# Reading an antibody interface against 2-oxoglutarate dehydrogenase E2

The target comes from the E2 component (dihydrolipoamide succinyltransferase) of 2-oxoglutarate dehydrogenase in Nitrobacteraceae, and the binder is an antibody Fv. Every structure and outcome here is a model's prediction, not a laboratory measurement.

Target sequence: MITQIHVPTISNAGPKLSVGRWFKRVGDPVTVQEPLVEIETDNVTHEIHAPVTGVLSQISVKAGASVECGMVLGNISLF

Starting design: VH: QVQLQESGAELVRPGASVKLSCKASGYTFTENVMNWVKQRPGQGLEWIGNIYTGDDKINYNQKFKDKATLTVDKSSNTAYIQLSSPTSEDSAVYYCTRKDPSGAYWGQGTTLTVSA VL: DIQLTQSPALMSASPGEKVTMTCSASSSVGPIYWYQQKPRSSPKPWIYLTNRLVSGVPARFSGSGSGTSYSLTISSMEAEDAATYYCQQEGEDSLTFGGGTKLELK

In silico complex, binder last:
């Protein structure tokens, strides 16, 4: 079973969103609420936190890539 | 360390409901998803469904939605599959399995034979 | 629903031959998991996260692929590798197994 990681609606963001850095690698265990990845915007840097506990099983969008609200960034595989 | 111990082989008559068990040990049972898999003799693996052992959320393969009922007993760390109105097509090995960070754990399988 | 098609369904290889089998998905998936199964035994986890060997799996095995196309490769066939291999993917609400590739010793 997987849970997808999505780009959320970010308050006070400009029109340009990109992936900043990933704090975790594929295969790493993650705990709910743990910081996973940054989204860089014109105005702020926003941290996306793990929605569930599991294993980061896929990174779909690498650091530096442009993104939009609602895009899938990766997957967490549940135990 | 992690173990999934399934119940013993069953021989049942057609139509006699049967309940198979999978006792888990070596991990936190209520923080996991238990899957059930069917394999008929000489055939491939079929996913039946799974159950979130903490909150009893259940997902079924549509093929099995009217055949299988998944339950858990948290006090005994045991997952169950109940098969309604068994026919010869339900004769198979039934596995329980759960995910692990670097693979999966599988029970040894329970052979169900539905006599003609 | 995602479908996984394994090819070929049946194959043979002599000792020392390179073996490649495929797992094709009806839409983009990932990662893929592989299982080895011998007769009268439960499936054994073999490859996880597409390309990582489960502990104890011989180094002659490898996995690769992305998107809709994945493969399991044995660099040099050994008699003990004769088995059926299943690929598996996971979705948000389901799991899917491929139909299997039966590998026989020639």
């Amino acid at each position: 079973m997987i849970t997808q990681i999505h780009v959320p609606t970010i308050s006070n963001a400009g029109p340009k969103l990109s992936v900043g850095r990933w704090f975790k690698r594929v295969g790493d265990p993650v705990t709910v609420q743990e910081p996973l990845v940054e989204i860089e915007t014109d105005n702020v840097t926003h941290e996306i936190h793990a929605p569930v506990t599991g294993v980061l099983s896929q990174i779909s969008v690498k650091a530096g890539a442009s993104v939009e609200c609602g895009m899938v960034l990766g997957n967490i595989s549940l135990f | 360390q992690v173990q999934l111990q399934e119940s013993g082989a069953e021989l049942v008559r057609p139509g006699a409901s049967v309940k198979l068990s999978c006792k888990a040990s070596g991990y936190t049972f209520t923080e996991n998803v238990m899957n059930w898999v069917k394999q008929r003799p000489g055939q491939g693996l079929e996913w039946i469904g799974n159950i979130y052992t903490g909150d009893d959320k259940i997902n079924y393969n549509q093929k099995f939605k009217d055949k299988a009922t998944l339950t858990v007993d948290k006090s005994s760390n045991t997952a169950y599959i109940q098969l309604s109105s068994p026919t010869s097509e339900d004769s198979a090995v039934y596995y329980c399995t759960r995910k692990d960070p670097s693979g999966a754990y599988w029970g040894q399988g329970t052979t169900l034979t539905v006599s003609a | 629903d995602i479908q996984l098609t394994q090819s070929p369904a049946l194959m043979s290889a002599s000792p020392g031959e390179k073996v490649t089998m495929t797992c094709s998905a009806s839409s983009s998936v990932g990662p893929i998991y592989w299982y080895q199964q011998k007769p009268r035994s439960s499936p054994k986890p073999w490859i996880y996260l597409t390309n990582r060997l489960v502990s104890g799996v011989p180094a002659r095995f490898s996995g690769s692929g992305s998107g809709t196309s994945y493969s399991l490769t044995i660099s040099s066939m050994e008699a003990e590798d004769a088995a059926t291999y299943y690929c598996q993917q996971e979705g948000e609400d389901s799991l899917t197994f491929g139909g299997g590739t039966k590998l026989e010793l020639k």

Numbering runs sequentially along each chain rather than following an antibody scheme. Binder residues are marked heavy or light.

The starting design sits over both ends of the target chain. Heavy Asn32, Lys99 and Pro101 surround the target's terminal Phe79, which forms a backbone hydrogen bond with heavy Val33. Heavy Pro101 also reaches target Val55, heavy Tyr52 meets Leu78, and heavy Asn50 meets Met1.

In CDR-L3, light Glu90 lies against target Met1 and Ile2 and hydrogen-bonds to the Met1 backbone and to Ser77. Light Gly91 pairs backbones with target Ile2, and light Glu92 covers Ile2 and Gln4. Nearby, light Pro31 and Leu49 rest on target Ser57, and light Arg52 hydrogen-bonds to the target's Val26 backbone.

Each trial modifies the incumbent, the best design so far. Changes carry forward only when the variant takes its place.

## Trial 1: heavy Y52L, light P31L

With heavy Y52L and light P31L, predicted affinity falls sharply. Heavy Leu52 touches target Met1 instead of Leu78, while light Leu31 keeps proline's contact with Ser57. Heavy Asn50 also loses target Met1, and heavy Pro101 loses Val55. Removing the broad aromatic ring may loosen the heavy chain's fit, though either change could be responsible.

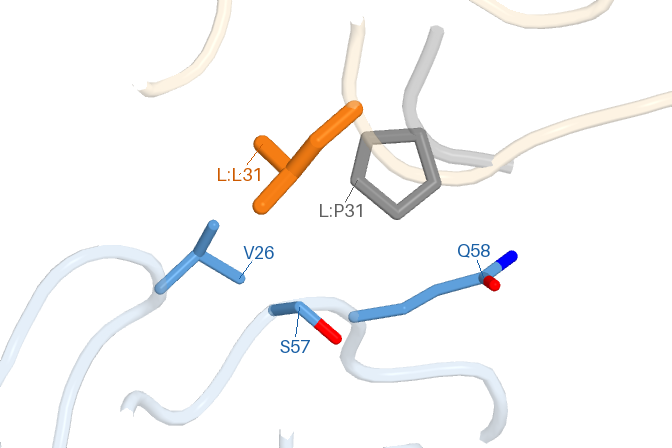
Light P31L near target Val26, Ser57 and Gln58, with the old side chain gray, the new one orange and target residues blue. Here and below, any dashes link polar atoms that lie close in one sampled model; only those that persist from model to model count as bonds in the text.

## Trial 2: light P31D, light S94R

Light P31D with light S94R is strongly disfavored by the calculation. No reliable placement emerges, so new contacts cannot be read. Light Pro31 rested on target Ser57 and light Ser94 grazed Met1; adding charge at either spot may be costly.

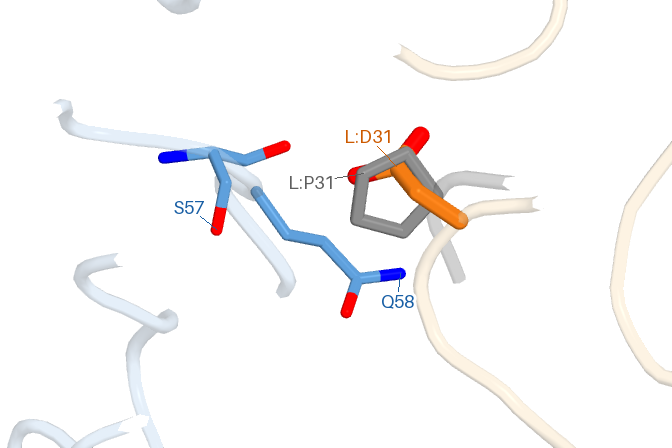
Light P31D overlaid on the earlier pose, beside target Ser57 and Gln58.

## Trial 3: heavy V33I, light E90M

Computed binding goes far down with heavy V33I and light E90M, and the binding mode becomes uncertain. Methionine cannot reproduce light Glu90's hydrogen bonds to target Met1 and Ser77, a plausible cause. Heavy Ile33 could in principle keep the backbone bond to target Phe79, but its extra bulk may matter.

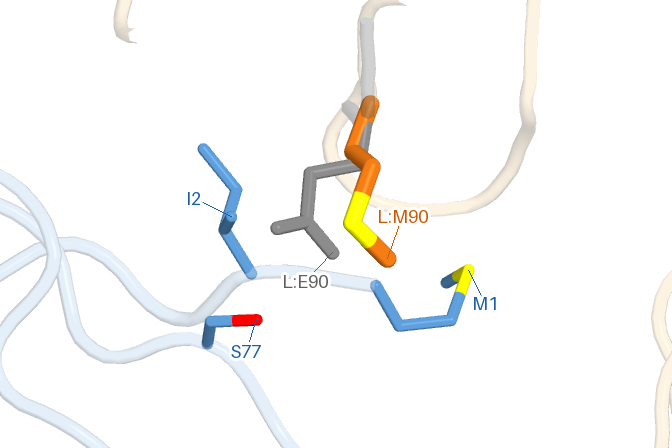
Light E90M overlaid on the earlier pose, with target Met1, Ile2 and Ser77.

## Trial 4: light G91S, light D93E

Light G91S and light D93E leave predicted affinity about level, so the incumbent stays. Light Ser91 retains the bond to target Ile2, which uses only backbone atoms. Light Glu93, like the aspartate, merely brushes target Met1.

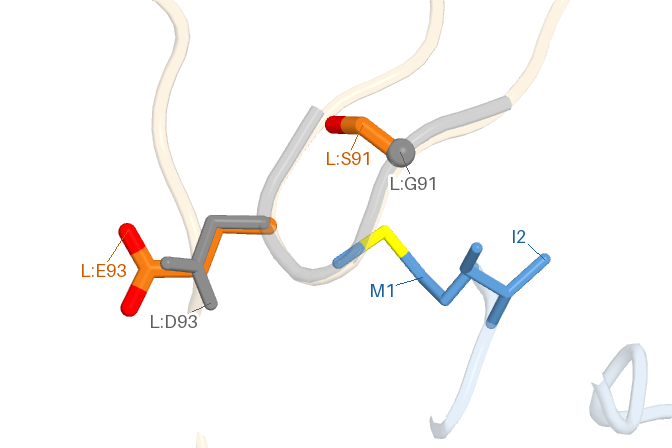
Light G91S and D93E beside target Met1 and Ile2.

## Trial 5: light E90Q, light S94T

Predicted affinity is much lower for light E90Q with light S94T, and the model finds no dependable arrangement. Glutamine has glutamate's shape but lacks its charge and turns an acceptor into a donor, which may upset the bonds to target Met1 and Ser77. Light Ser94 was peripheral, though its replacement cannot be cleared.

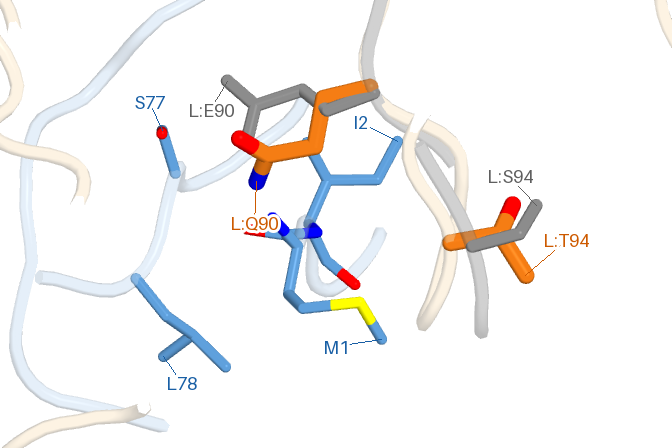
Light E90Q and S94T overlaid on the earlier pose, with target Met1, Ile2, Ser77 and Leu78.

## Trial 6: heavy N50V, light E92F

Heavy N50V and light E92F leave computed binding essentially unchanged and are not kept. Heavy Val50 still meets target Met1, and light Phe92 still covers Ile2 and Gln4. These contacts seem to depend more on shape than on polarity.

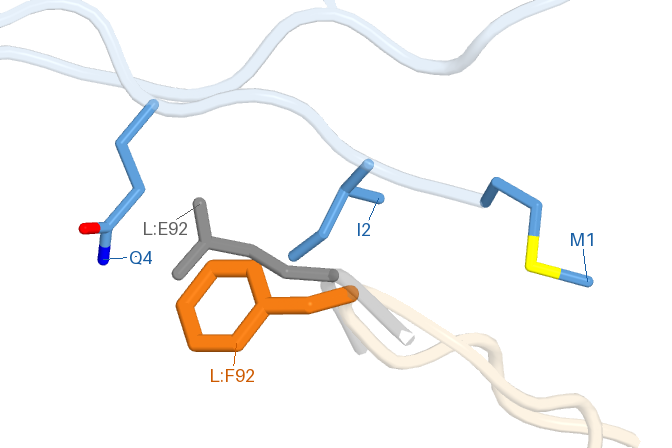
Light E92F near target Met1, Ile2 and Gln4.

## Trial 7: light P31N, light G91H

The calculation strongly disfavors light P31N with light G91H, leaving the Fv's position unresolved. Light position 91 accepted serine, but a histidine ring may crowd the backbone pairing with target Ile2. Asparagine may also be a poor substitute for light Pro31 against target Ser57.

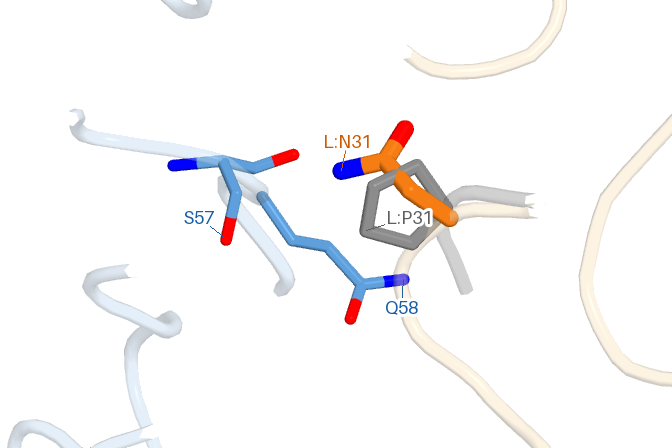
Light P31N overlaid on the earlier pose, beside target Ser57 and Gln58.

## Trial 8: heavy D55N, light P31Q

Predicted affinity rises with heavy D55N and light P31Q, making this variant the incumbent. Light Gln31 keeps the contact with target Ser57 and adds hydrogen bonds to its backbone and to Gln58. Glutamine may supply a reach that aspartate and asparagine lack, with polar atoms that leucine lacks. Heavy position 55 has no consistent target contact before or after, although its lost charge could contribute.

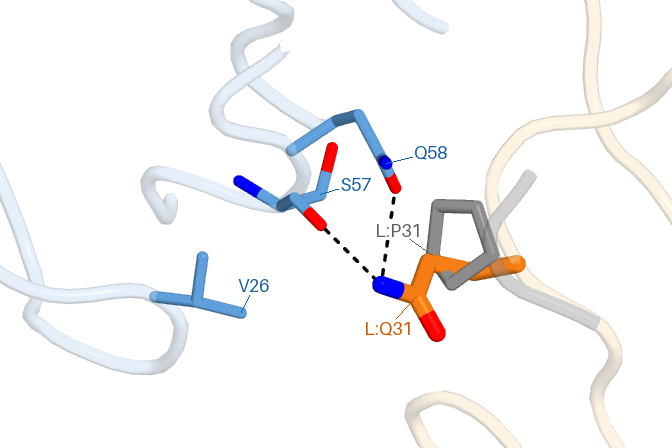
Light P31Q with target Val26, Ser57 and Gln58.

## Trial 9: heavy Y52I, heavy P101N

With heavy Y52I and heavy P101N, computed binding goes down. Heavy Ile52 trades target Leu78 for Val52, and heavy Asn101 trades Phe79 for Pro29. Heavy Glu31 gains a hydrogen bond to target Thr53, and heavy Asn35 engages Leu78 and Phe79. However, heavy Asn32 and Val33 release target Phe79, and heavy Asn50 leaves Met1. The new contacts apparently do not repay the loss of the original grip.

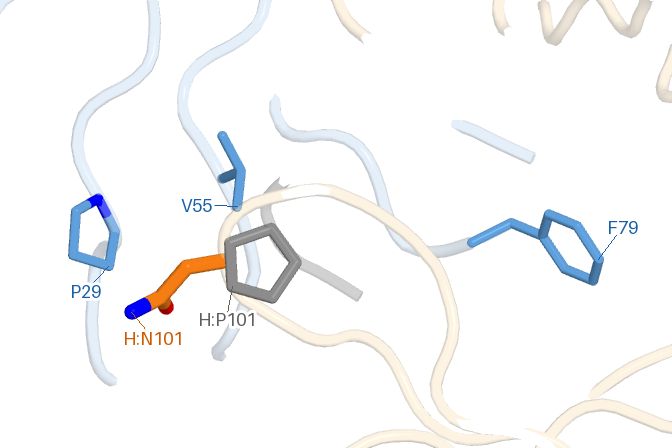
Heavy P101N with target Pro29, Val55 and Phe79.

## Trial 10: heavy P101I, light I32V

Heavy P101I with light I32V is favored by the calculation and becomes the incumbent. Heavy Pro101 had been touching only target Phe79; isoleucine reaches Val55 too, and its branched hydrocarbon plausibly suits this nonpolar patch. Heavy Lys99 gains target Ser77, while light Gln31 loses its snug fit on Ser57 but keeps its hydrogen bonds. Light position 32 stays clear of the target, so any effect there is probably indirect.

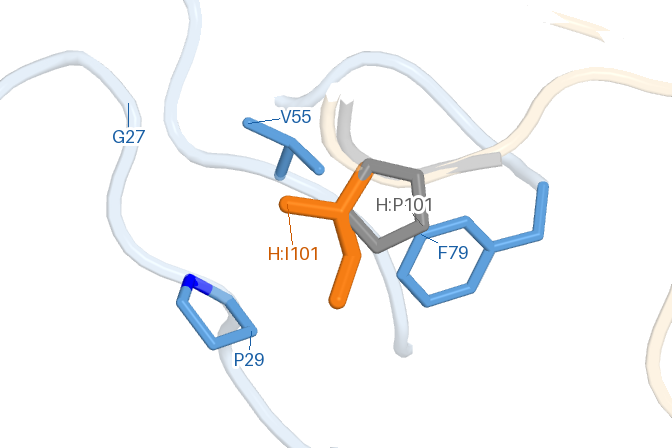
Heavy P101I with target Gly27, Pro29, Val55 and Phe79.

## Trial 11: heavy K99G, light S94T

Predicted affinity falls steeply with heavy K99G and light S94T. Heavy Lys99 lay against target Ser77 and Phe79, whereas glycine scarcely reaches Phe79. Heavy Asn32, Val33 and Asn50 lose side contacts with target Phe79, Leu78 and Met1, respectively, suggesting that glycine destabilizes the surrounding fit. Light Thr94 only skims target Met1, as serine did.

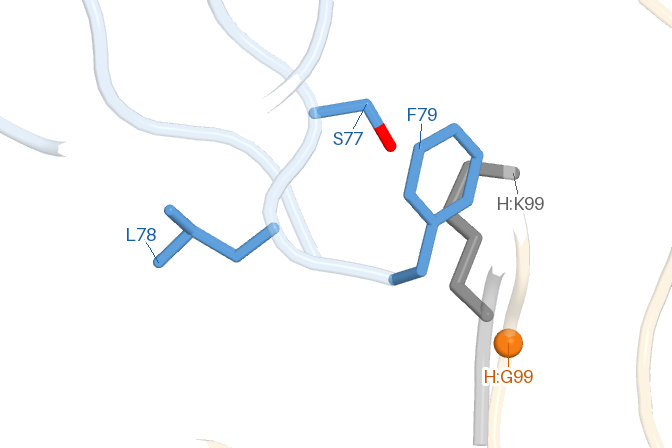
Heavy K99G beside target Ser77, Leu78 and Phe79.

## Trial 12: light G30N, light E92D

For light G30N with light E92D, predicted affinity is far lower. Light Asn30 makes fuller contact with target Gln58 than glycine did. Light Asp92 forms a backbone bond with target Ile2 but stops covering Ile2 and Gln4, and light Glu90 no longer nestles against Met1. Since phenylalanine was tolerated at light position 92, aspartate may simply be too short.

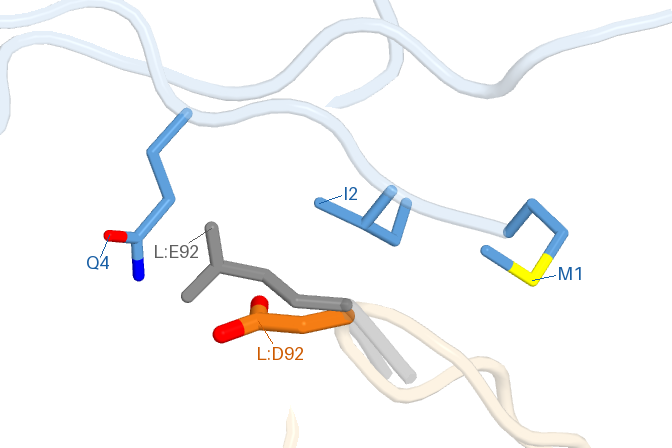
Light E92D near target Met1, Ile2 and Gln4.

## Trial 13: light L49T, light D93H

Computed binding goes down sharply with light L49T and light D93H, and no trustworthy complex results. The smaller threonine may fail to fill light Leu49's place against target Ser57. Light Asp93 hardly touched target Met1, but losing its charge could also matter.

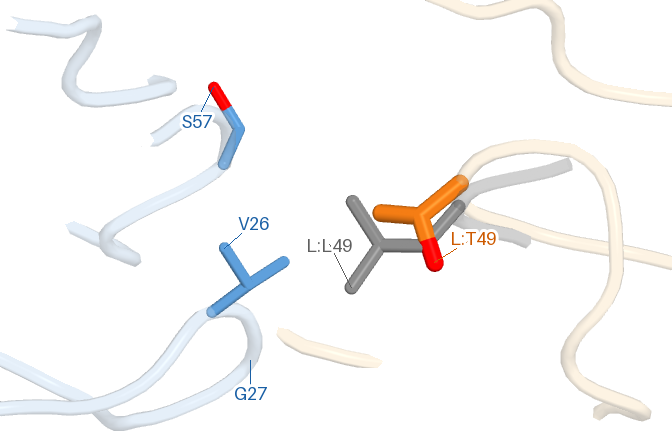
Light L49T overlaid on the earlier pose, with target Val26, Gly27 and Ser57.

## Trial 14: light E90K, light S94T

Light E90K with light S94T is heavily disfavored by the calculation. The Fv adopts a different pose, and light Lys90 leaves target Met1, Ile2 and Ser77. It forms a salt bridge with target Glu40, hydrogen-bonds with Thr41 and Thr45, and lies against Asn43 and Val44. Light Thr94 has no lasting contact. Charge reversal probably undermines the original site, and a salt bridge elsewhere does not compensate.

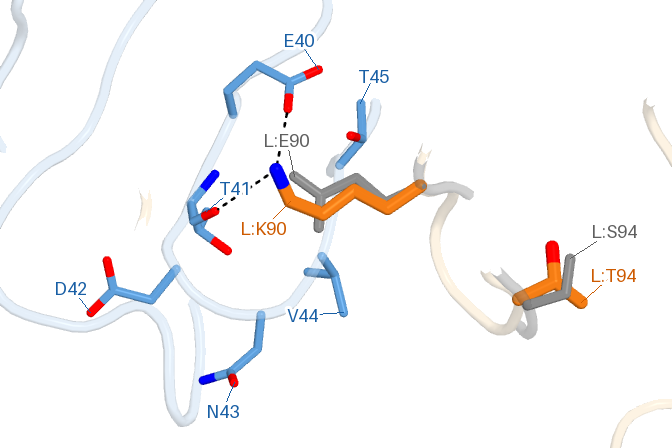
Light E90K and S94T, with the old binder laid onto the new pose beside target Glu40 through Thr45.

## Trial 15: heavy N50M, heavy D100F

Heavy N50M and heavy D100F bring a large fall in predicted affinity. Heavy Met50 keeps target Met1, and heavy Phe100, like aspartate, only grazes Phe79. Light Leu49 gains target Val26, but heavy Asn32 loses Phe79, and heavy Val33 loses Leu78 and its backbone bond to Phe79. The added bulk may displace CDR-H1.

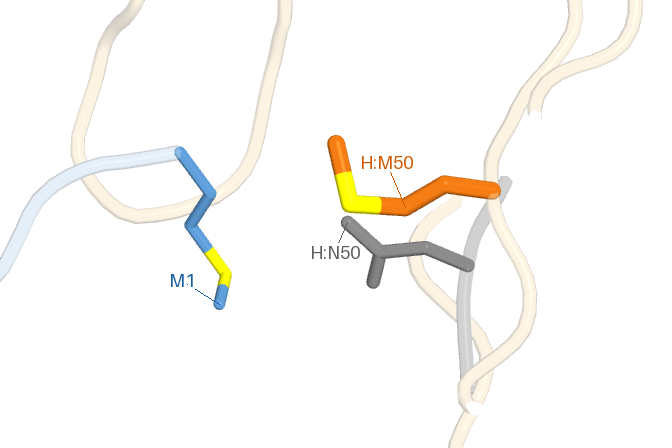
Heavy N50M beside target Met1.

## Trial 16: heavy N50F, light L49Y

With heavy N50F and light L49Y, predicted affinity is much lower and the placement is unreliable. The original residues already touched target Met1 and Ser57, respectively, so there may be no room for an aromatic ring at one or both sites.

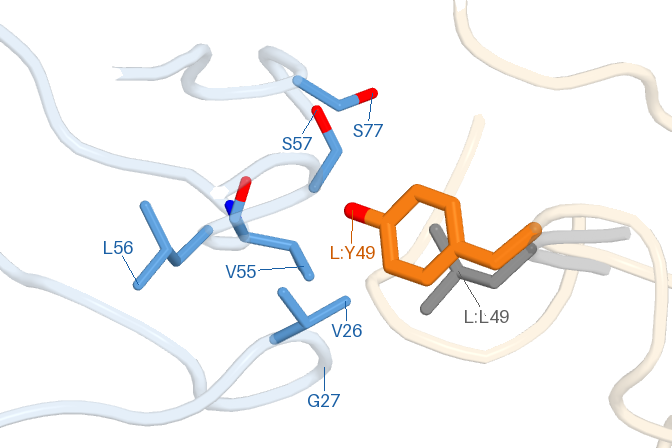
Light L49Y overlaid on the earlier pose, with target Val26, Gly27, Val55, Leu56, Ser57 and Ser77.

## Trial 17: heavy N32V, heavy R98K

Computed binding goes up with heavy N32V and heavy R98K, and both enter the incumbent. Heavy Val32 offers target Phe79 a nonpolar surface in place of an amide, while heavy Lys98 remains as marginal to Phe79 as arginine was. Heavy Val33 gains target Met1 as heavy Asn50 loses it, and heavy Lys99 withdraws from Ser77 and Phe79. A better hydrophobic match is plausible, but the contacts alone do not explain the gain.

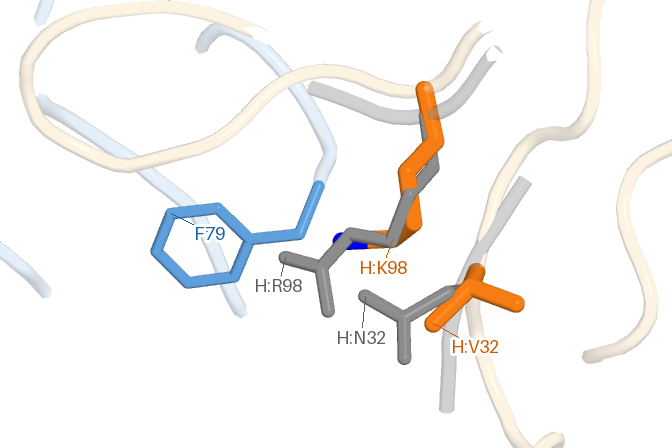
Heavy N32V and R98K beside target Phe79.

## Trial 18: light Y33I, light R52H

Predicted affinity falls a long way with light Y33I and light R52H. Light Ile33 loses tyrosine's faint contact with target Ser57 and Ser77. Light His52 loses arginine's bond to the target's Val26 backbone, perhaps through shorter reach. Light Gln31 also stops hydrogen-bonding to target Ser57 and Gln58. New contacts from heavy Lys99 to target Phe79 and light Leu49 to Val26 evidently fall short.

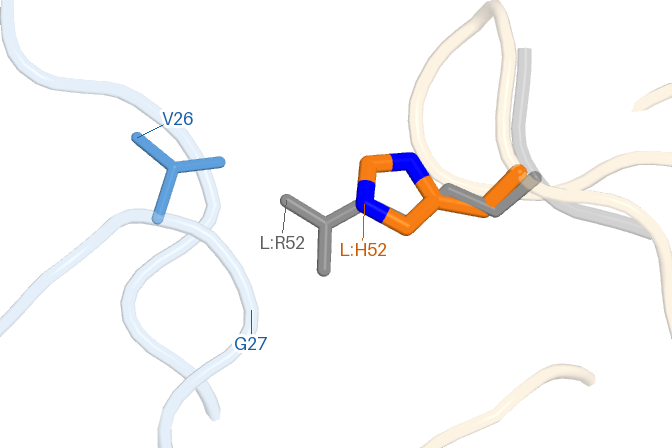
Light R52H near target Val26 and Gly27.

## The final design

The best design is the one from trial 17, carrying heavy N32V, D55N, R98K and P101I with light P31Q and I32V. Its predicted affinity is far higher than the starting design's, and its interface is modelled with confidence.

Final design: VH: QVQLQESGAELVRPGASVKLSCKASGYTFTEVVMNWVKQRPGQGLEWIGNIYTGNDKINYNQKFKDKATLTVDKSSNTAYIQLSSPTSEDSAVYYCTKKDISGAYWGQGTTLTVSA VL: DIQLTQSPALMSASPGEKVTMTCSASSSVGQVYWYQQKPRSSPKPWIYLTNRLVSGVPARFSGSGSGTSYSLTISSMEAEDAATYYCQQEGEDSLTFGGGTKLELK

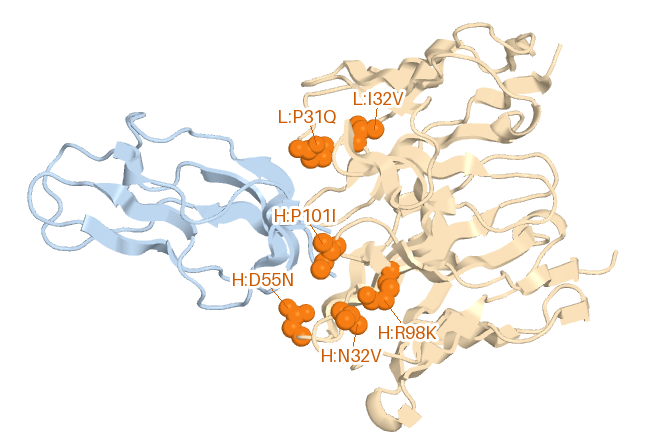
The whole final complex, with the target pale blue, the binder pale orange and side chains that differ from the start as orange spheres.

## What this target wants

Because changes came in pairs, preferences at single positions remain inferences.

Around target Phe79, the predictions favor compact hydrophobic side chains: heavy Val32, heavy Val33 with its backbone bond intact, and heavy Ile101, which also reaches Pro29 and Val55. They favor keeping aromatic heavy Tyr52 against target Met1 and Leu78.

At the target's N-terminus, they favor light Glu90 bonding to Met1 and Ser77, a small residue at light 91 pairing with Ile2, and a side chain at light 92 long enough to cover Ile2 and Gln4. Along target Ser57, Gln58 and Val26, they favor the long polar side chains of light Gln31 and Arg52, with light Leu49 against Ser57.

The calculations argue against replacing light Glu90, shortening light 49, 52 or 92, putting glycine at heavy 99, or adding bulk at heavy 50 or light 49 and 91. Above all, they favor new contacts that preserve the existing hold on both ends of the target chain.